The binder covers a largely helical, hydrophobic surface of a ribbon-helix-helix protein with a CopG domain, from the archaeal TACK group. Methionine, leucine and aromatic side chains make up much of this surface, which is bordered by loops and strands bearing positive charges.

Target sequence: MSEEKRDVTIRGLESEVYRSFSSLAKEMGKTVGELMNEAMKIYMRILHLPGELSKRIPASIGGIEELAVEDKDVKELGRPIIFKNIKKLTLRISRESLSNIIAIDGCEELVIPKDLPKLEVLSKCSGVKRISFSEDTS

The starting design is a three-helix minibinder of 67 residues: ENEFHRFFMKNASEANRKEFDRIMRGFQEVRDEAERSGEPPDERRLLIGLAALFDLFKAFAEELKNQ

A model of the two together, with the target as the first chain:
């Protein structure tokens, strides 16, 4: 995720992904770092994307039954966020934090504060089955 | 230059190849819309696509690990 997260210090994800990428890199005669850098650079060039976007690649958070997110969590993460396949996602956030959430995909229930702009939230949603409103605002 | 792409297309499952095509079509759509409108490409959609591409690379690596 961050530069440090891309190094060998990434905990559990690093263990599985590192070994898998190492095997792939070995078959191609490259280091894992070279493979990752080369792949991203190639596709960004083909797509004519600014190189600076590589520093803003969103965090994908999902595969969780229930998650509650507050302004503090969004601020501490410091990166754009994509929520994917969460049964119940509760957002206790301000409009400012909402700007850091780029997509909410495949949630069964999304709970938001009454004060959030509904159309802005809906513009980020895909495959959300139910939207509920909480009494409190963040 | 495209060694990774050739390796991926030769070794990825049908599911992962289809996901790759979907992601690339999404990028093409963003570029096409920007060209029609004369405005910069939708950065939000580009970031979503890049995140999906990272996820695909992880899924591909996991496939190879299981072989």
């Amino acid at each position: 995720m961050s530069e440090e997260k891309r190094d060998v210090t990434i905990r559990g994800l690093e263990s599985e992904v590192y070994r898998s990428f190492s095997s792939l890199a070995k078959e191609m005669g490259k280091t894992v770092g070279e493979l990752m850098n080369e792949a991203m650079k190639i596709y960004m060039r083909i797509l004519h994307l600014p190189g600076e976007l590589s520093k803003r690649i969103p965090a994908s958070i999902g595969g969780i039954e229930e998650l509650a997110v507050e302004d503090k969590d969004v601020k501490e993460l410091g990166r754009p966020i994509i929520f994917k396949n969460i049964k119940k996602l509760t957002l206790r956030i301000s409009r400012e934090s909402l700007s850091n959430i780029i997509a909410i995909d495949g949630c069964e229930e999304l709970v938001i504060p009454k004060d959030l702009p509904k159309l802005e939230v809906l513009s980020k949603c895909s495959g959300v089955k139910r939207i509920s409103f909480s009494e409190d605002t963040s | 230059e495209n060694e990774f792409h050739r390796f991926f297309m030769k070794n990825a499952s049908e599911a992962n190849r289809k996901e790759f095509d979907r992601i690339m079509r999404g990028f093409q759509e963003v570029r096409d819309e920007a060209e029609r409108s004369g405005e910069p490409p939708d950065e939000r959609r580009l970031l979503i696509g890049l995140a999906a591409l990272f996820d695909l690379f992880k899924a591909f690596a996991e496939e190879l690990k299981n072989q």

All structures and binding outcomes here are a model's predictions, and none comes from an experiment. Every replacement is made in the binder, and each variant is compared with the parent sequence, meaning the best design up to that point.

## Variant 1: E43Y

Glu43, in the binder's third helix, lies against target Leu53 and forms a salt bridge with target Arg56. With E43Y, the design ranks lower. The model cannot place it reliably on the target, perhaps because tyrosine adds bulk while giving up the charge that complements Arg56.

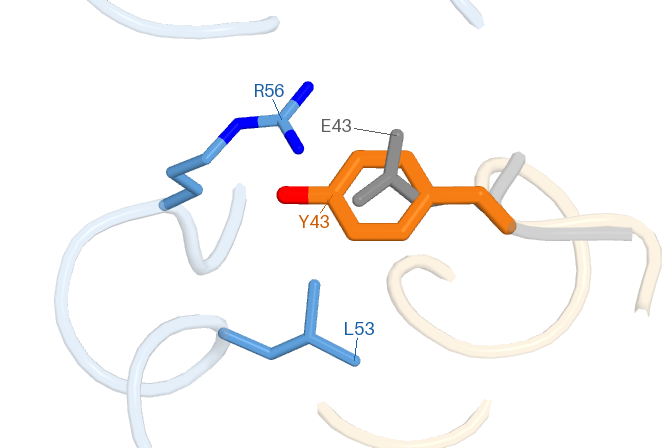
E43Y, overlaid on the parent pose near target Leu53 and Arg56, with the old side chain gray, the new one orange and target residues blue. Each close-up shows one of several predicted models, with close polar atoms joined by dashes; the text goes by what most predictions agree on, which may be fewer bonds.

## Variant 2: A51R

Ala51, also in helix 3, rests on Pro58 in a target loop. A51R leaves predicted binding about the same, and the parent sequence is retained. The arginine hydrogen-bonds to the Pro58 backbone and reaches target Ser60 and Ile82, but approaches the like charge of target Arg79. Binder Leu50 also loses touch with target Ile57, and binder Asp55 loses its hydrogen bond to Ser60, so gains and losses may cancel.

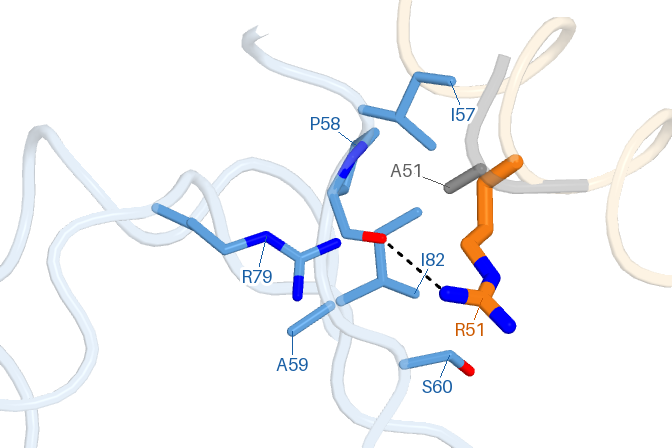
A51R beside target Pro58, Ser60, Arg79 and Ile82.

## Variant 3: F20Y, R31K and I48D

In helix 2, binder Phe20 meets target Tyr43 and binder Arg31 meets target Leu47. Ile48, in helix 3, grazes target Ile82, Ile102 and Ala103. Together, F20Y, R31K and I48D make the design less likely to bind, by the model, and no dependable pose emerges. An aspartate among nonpolar groups could be costly, but the three effects cannot be separated.

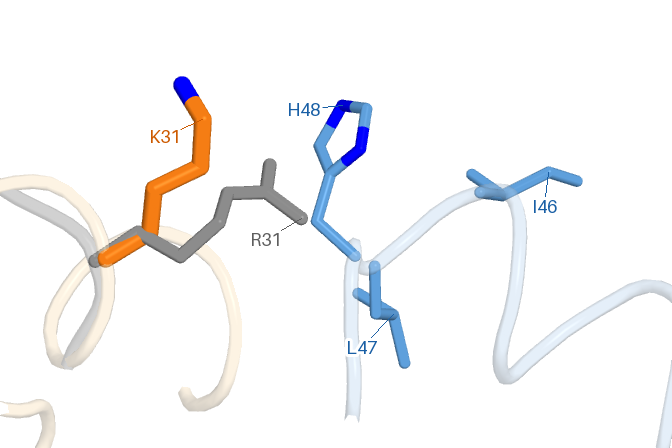
R31K, overlaid on the parent pose near target Ile46, Leu47 and His48.

## Variant 4: N2I and D55L

N2I alters a residue near the binder's amino terminus that only brushes target Ile42. D55L replaces a helix 3 aspartate that hydrogen-bonds to target Ser60 and pairs with target Lys84. Predicted binding is weaker, and the placement is uncertain. Leucine can make neither polar interaction, a plausible cause, although N2I may contribute.

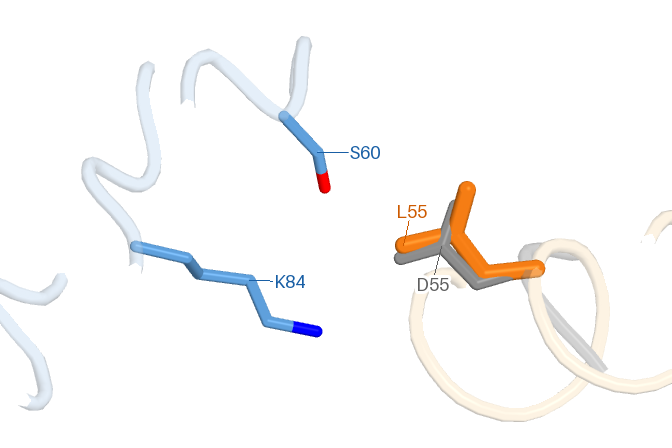
D55L, overlaid on the parent pose near target Ser60 and Lys84.

## Variant 5: A15E, A51R and F54K

Here A51R is joined by A15E and F54K. Binder Ala15, in helix 2, has no persistent target contact, while in helix 3 Ala51 touches target Pro58 and Phe54 touches target Met40. The combination ranks higher and becomes the parent sequence.

Glu15 remains free of steady contacts, and Arg51 repeats its earlier interactions. Lys54 still lies on Met40, presumably through its hydrocarbon stem, though its charge is near target Arg79. Binder Leu50 parts from target Leu49, and the bond from binder Asp55 to target Ser60 disappears. Since A51R alone was neutral, the other replacements may matter more, but the contacts do not explain the gain.

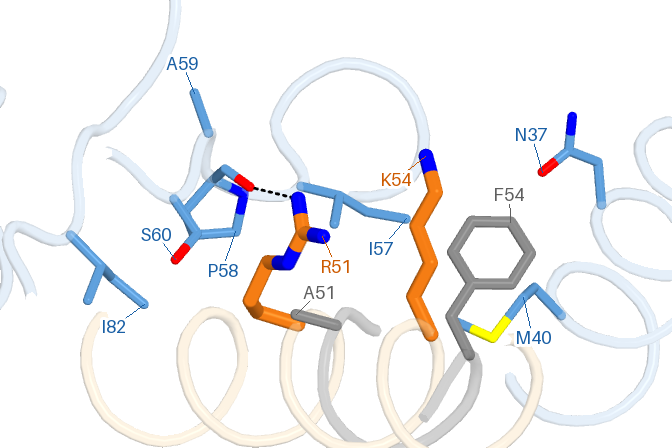
A51R and F54K among target Met40, Pro58, Ser60 and Ile82.

## Variant 6: F7L, L47F and K54R

Phe7, in the binder's first helix, sits on target Val17 and Phe21. In helix 3, Leu47 fits against target Leu53, Arg56 and Pro58, and Lys54 against target Met40. With F7L, L47F and K54R, predicted binding is much weaker and the model settles on no pose. Shrinking one hydrophobic side chain, enlarging another or bringing arginine near target Arg79 could each be responsible.

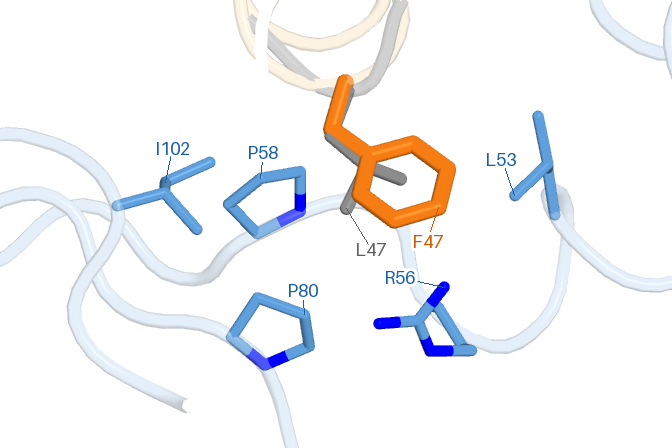
L47F, overlaid on the parent pose near target Leu53, Arg56, Pro58 and Ile102.

## Variant 7: E3S

Binder Glu3, in helix 1, leans on target Leu24. The single replacement E3S ranks far lower and leaves the binding mode unresolved. Serine is probably too short to cover the leucine, and it may also stabilize the start of the helix less well.

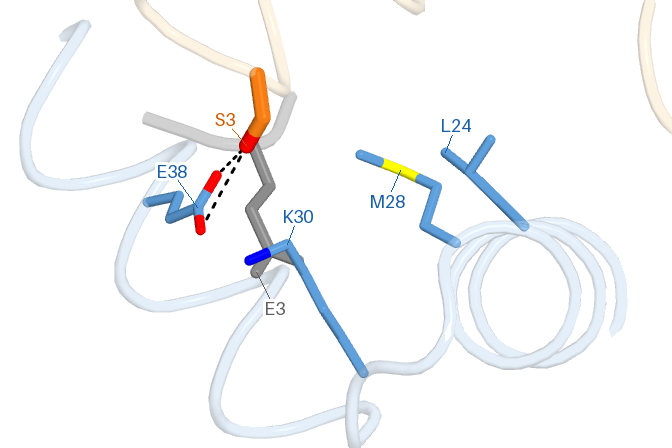
E3S near target Leu24, Met28, Lys30 and Glu38.

## Variant 8: F57H

Phe57 projects from helix 3 into a cluster of target Met36, Met40 and Tyr43. By the model, F57H is far less likely to bind, and its position on the target is unclear. Histidine keeps a ring, but a smaller, more polar one that probably suits these hydrophobic neighbors poorly.

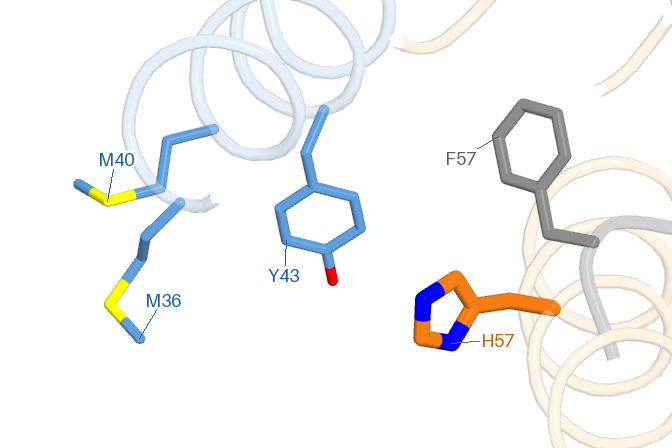
F57H against target Met36, Met40 and Tyr43.

## Variant 9: A61V

Late in helix 3, binder Ala61 makes only glancing contact with target Tyr18 and Met36. A61V gives much stronger predicted binding and is carried forward. Valine packs against Tyr18, suggesting that its extra methyl groups fill space that alanine leaves empty. Helix 1 also gains contacts, from binder Glu3 to target Met28 and from binder Phe4 to target Leu35, while binder Leu64 moves off Tyr18.

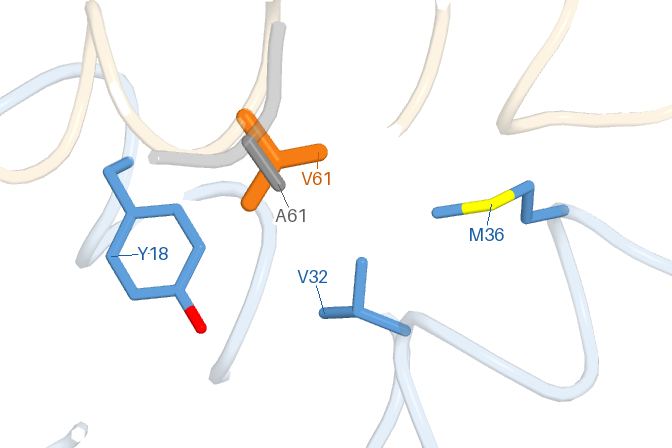
A61V near target Tyr18, Val32 and Met36.

## Variant 10: E3S and K18E

Binder Glu3 now touches both Leu24 and Met28 of the target, whereas Lys18, in helix 2, has no lasting contact. Pairing E3S with K18E ranks far below the parent sequence, with no trustworthy pose. The earlier result for E3S suggests that it could account for the drop, leaving the effect of K18E unknown.

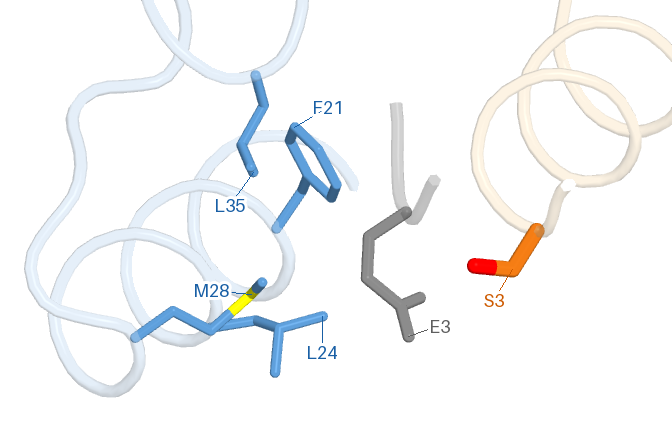
E3S, overlaid on the parent pose near target Phe21, Leu24, Met28 and Leu35.

## Variant 11: R51A and L64T

R51A removes the arginine that contacts target Pro58, Ser60 and Ile82 and lies near target Arg79. L64T changes a residue at the end of helix 3 whose backbone hydrogen-bonds to target Ser15. The model finds this design more likely to bind, and it becomes the parent sequence.

Ala51 keeps the Pro58 contact, and Thr64 preserves the backbone bond while settling against target Val17 and Tyr18. Binder Asp55 again engages target Ser60 and Lys84, and binder Val61 reaches target Val32. Relief of charge repulsion and a closer fit at the helix end may both help, but neither replacement is tested alone.

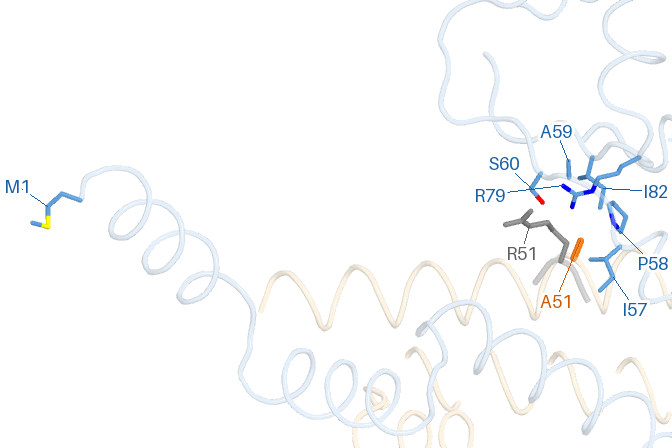
R51A beside target Pro58, Ser60, Arg79 and Ile82.

## Variant 12: F7V and R31V

Binder Phe7 covers target Val17 and Phe21, while binder Arg31 lies along target Leu47 and His48 and hydrogen-bonds to the Leu47 backbone. Predicted binding is far weaker with F7V and R31V, and no convincing complex forms. Valine has neither the ring's surface nor the arginine's reach and bonding ability, so either loss might be the cause.

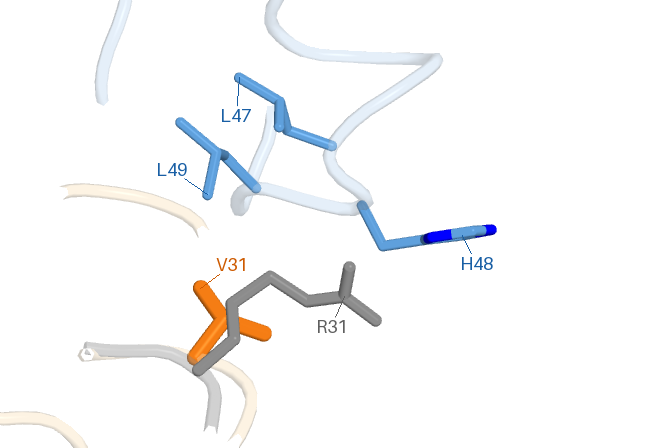
R31V, overlaid on the parent pose near target Leu47, His48 and Leu49.

## Variant 13: K54V

Binder Lys54 rests on target Met40, close to the positive charge of target Arg79. K54V ranks much lower, and the model cannot position it with confidence. Although valine removes the like charge, it may be too short to cover Met40 as lysine and phenylalanine do, and it favors a helix less.

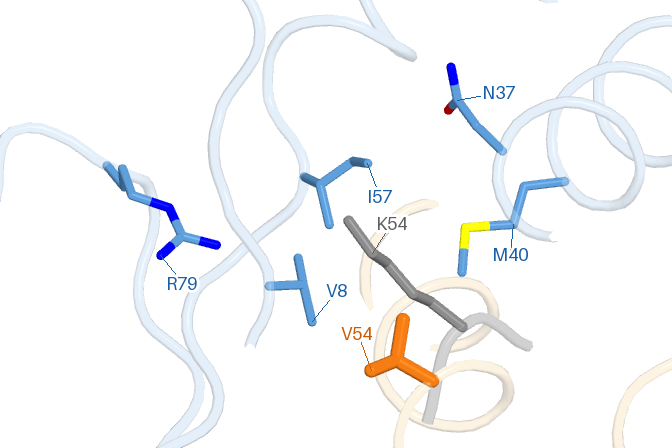
K54V near target Asn37, Met40, Ile57 and Arg79.

## Variant 14: E43K

E43K reverses the charge of the binder glutamate that touches target Leu53 and pairs with target Arg56. The design is much less likely to bind, according to the model. Lys43 lies against target Leu49 instead, the salt bridge is gone, and binder Leu47 loses contact with Arg56. Together with E43Y, this suggests that the site calls for a negative charge.

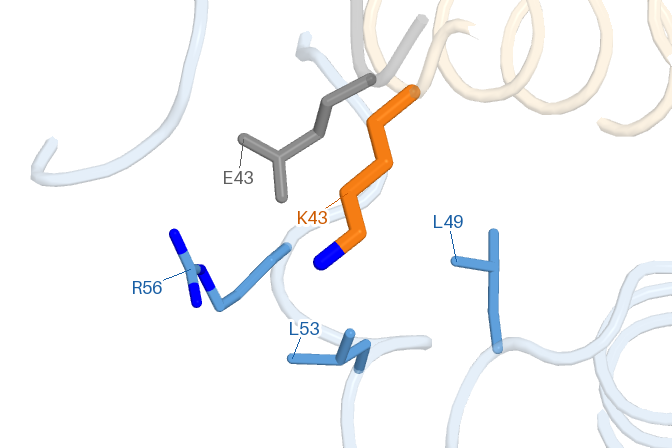
E43K near target Leu49, Leu53 and Arg56.

## Variant 15: L46F, L50F and L53K

Three binder leucines line helix 3: Leu46 meets target Leu49 and Leu53, Leu50 meets target Met44, Leu53 and Ile57, and the binder's own Leu53 meets target Met40 and Tyr43. L46F, L50F and L53K together rank far lower, without a well-defined pose. The rings may crowd the interface and the lysine may bury a charge, though their separate contributions are unknown.

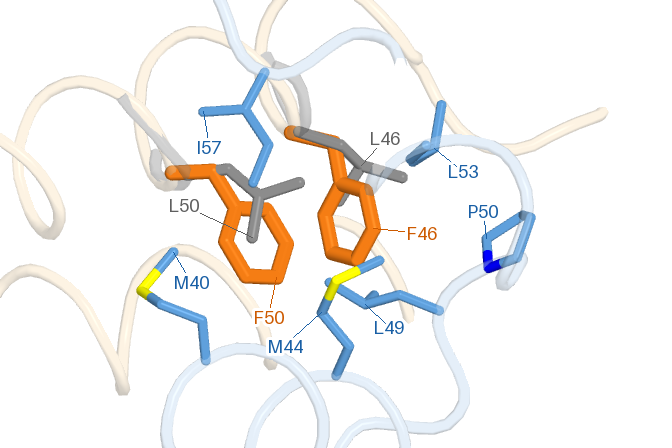
L46F and L50F, overlaid on the parent pose near target Met44, Leu49, Leu53 and Ile57.

## Variant 16: A51I

Binder Ala51 again rests on target Pro58. With A51I, predicted binding is much weaker and the pose becomes unreliable. Because arginine is tolerated here, size alone is an unlikely explanation. Isoleucine branches next to the backbone and may collide with the proline where a flexible chain can bend away.

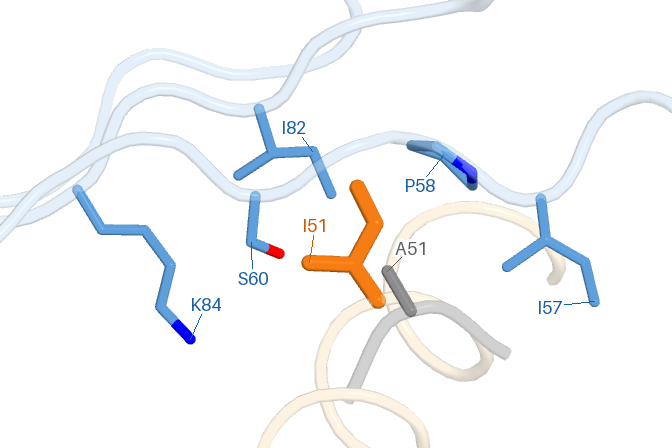
A51I, overlaid on the parent pose near target Ile57, Pro58, Ser60 and Ile82.

## The resulting design and its interface

The best design overall is variant 11, which carries A15E, F54K, A61V and L64T. It ranks far above the starting design, and its interface is predicted with confidence.

Final sequence: ENEFHRFFMKNASEENRKEFDRIMRGFQEVRDEAERSGEPPDERRLLIGLAALKDLFKAFVEETKNQ

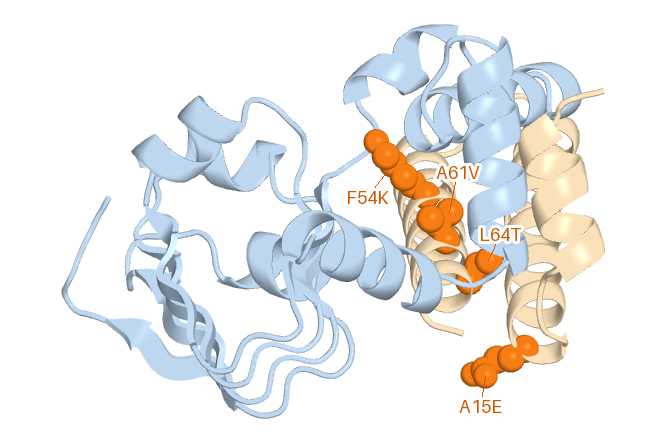
The final complex, with the target pale blue, the binder pale orange and side chains that differ from the start as orange spheres.

The predictions favor a hydrophobic face on binder helix 3, with leucines at 46, 47, 50 and 53 and phenylalanine at 57 covering the target from Met36 to Pro58. The clearest single gain comes from valine at binder position 61, against target Tyr18. Thr64 fits beside it, although its benefit is not isolated. On the other helices, the model favors a long side chain such as Glu3 over target Leu24 and Met28. Binder Phe7 and Arg31 also appear worth keeping, though they are only replaced in combinations.

At the positively charged border, the predictions favor binder Glu43 opposite target Arg56 and, less certainly, binder Asp55 opposite target Lys84. Alanine suffices at binder position 51, while position 54 seems to need enough length to reach target Met40. They argue against losing the acid at 43, shortening the side chain at 3, placing a polar ring at 57, or introducing β-branched residues at 51 or 54.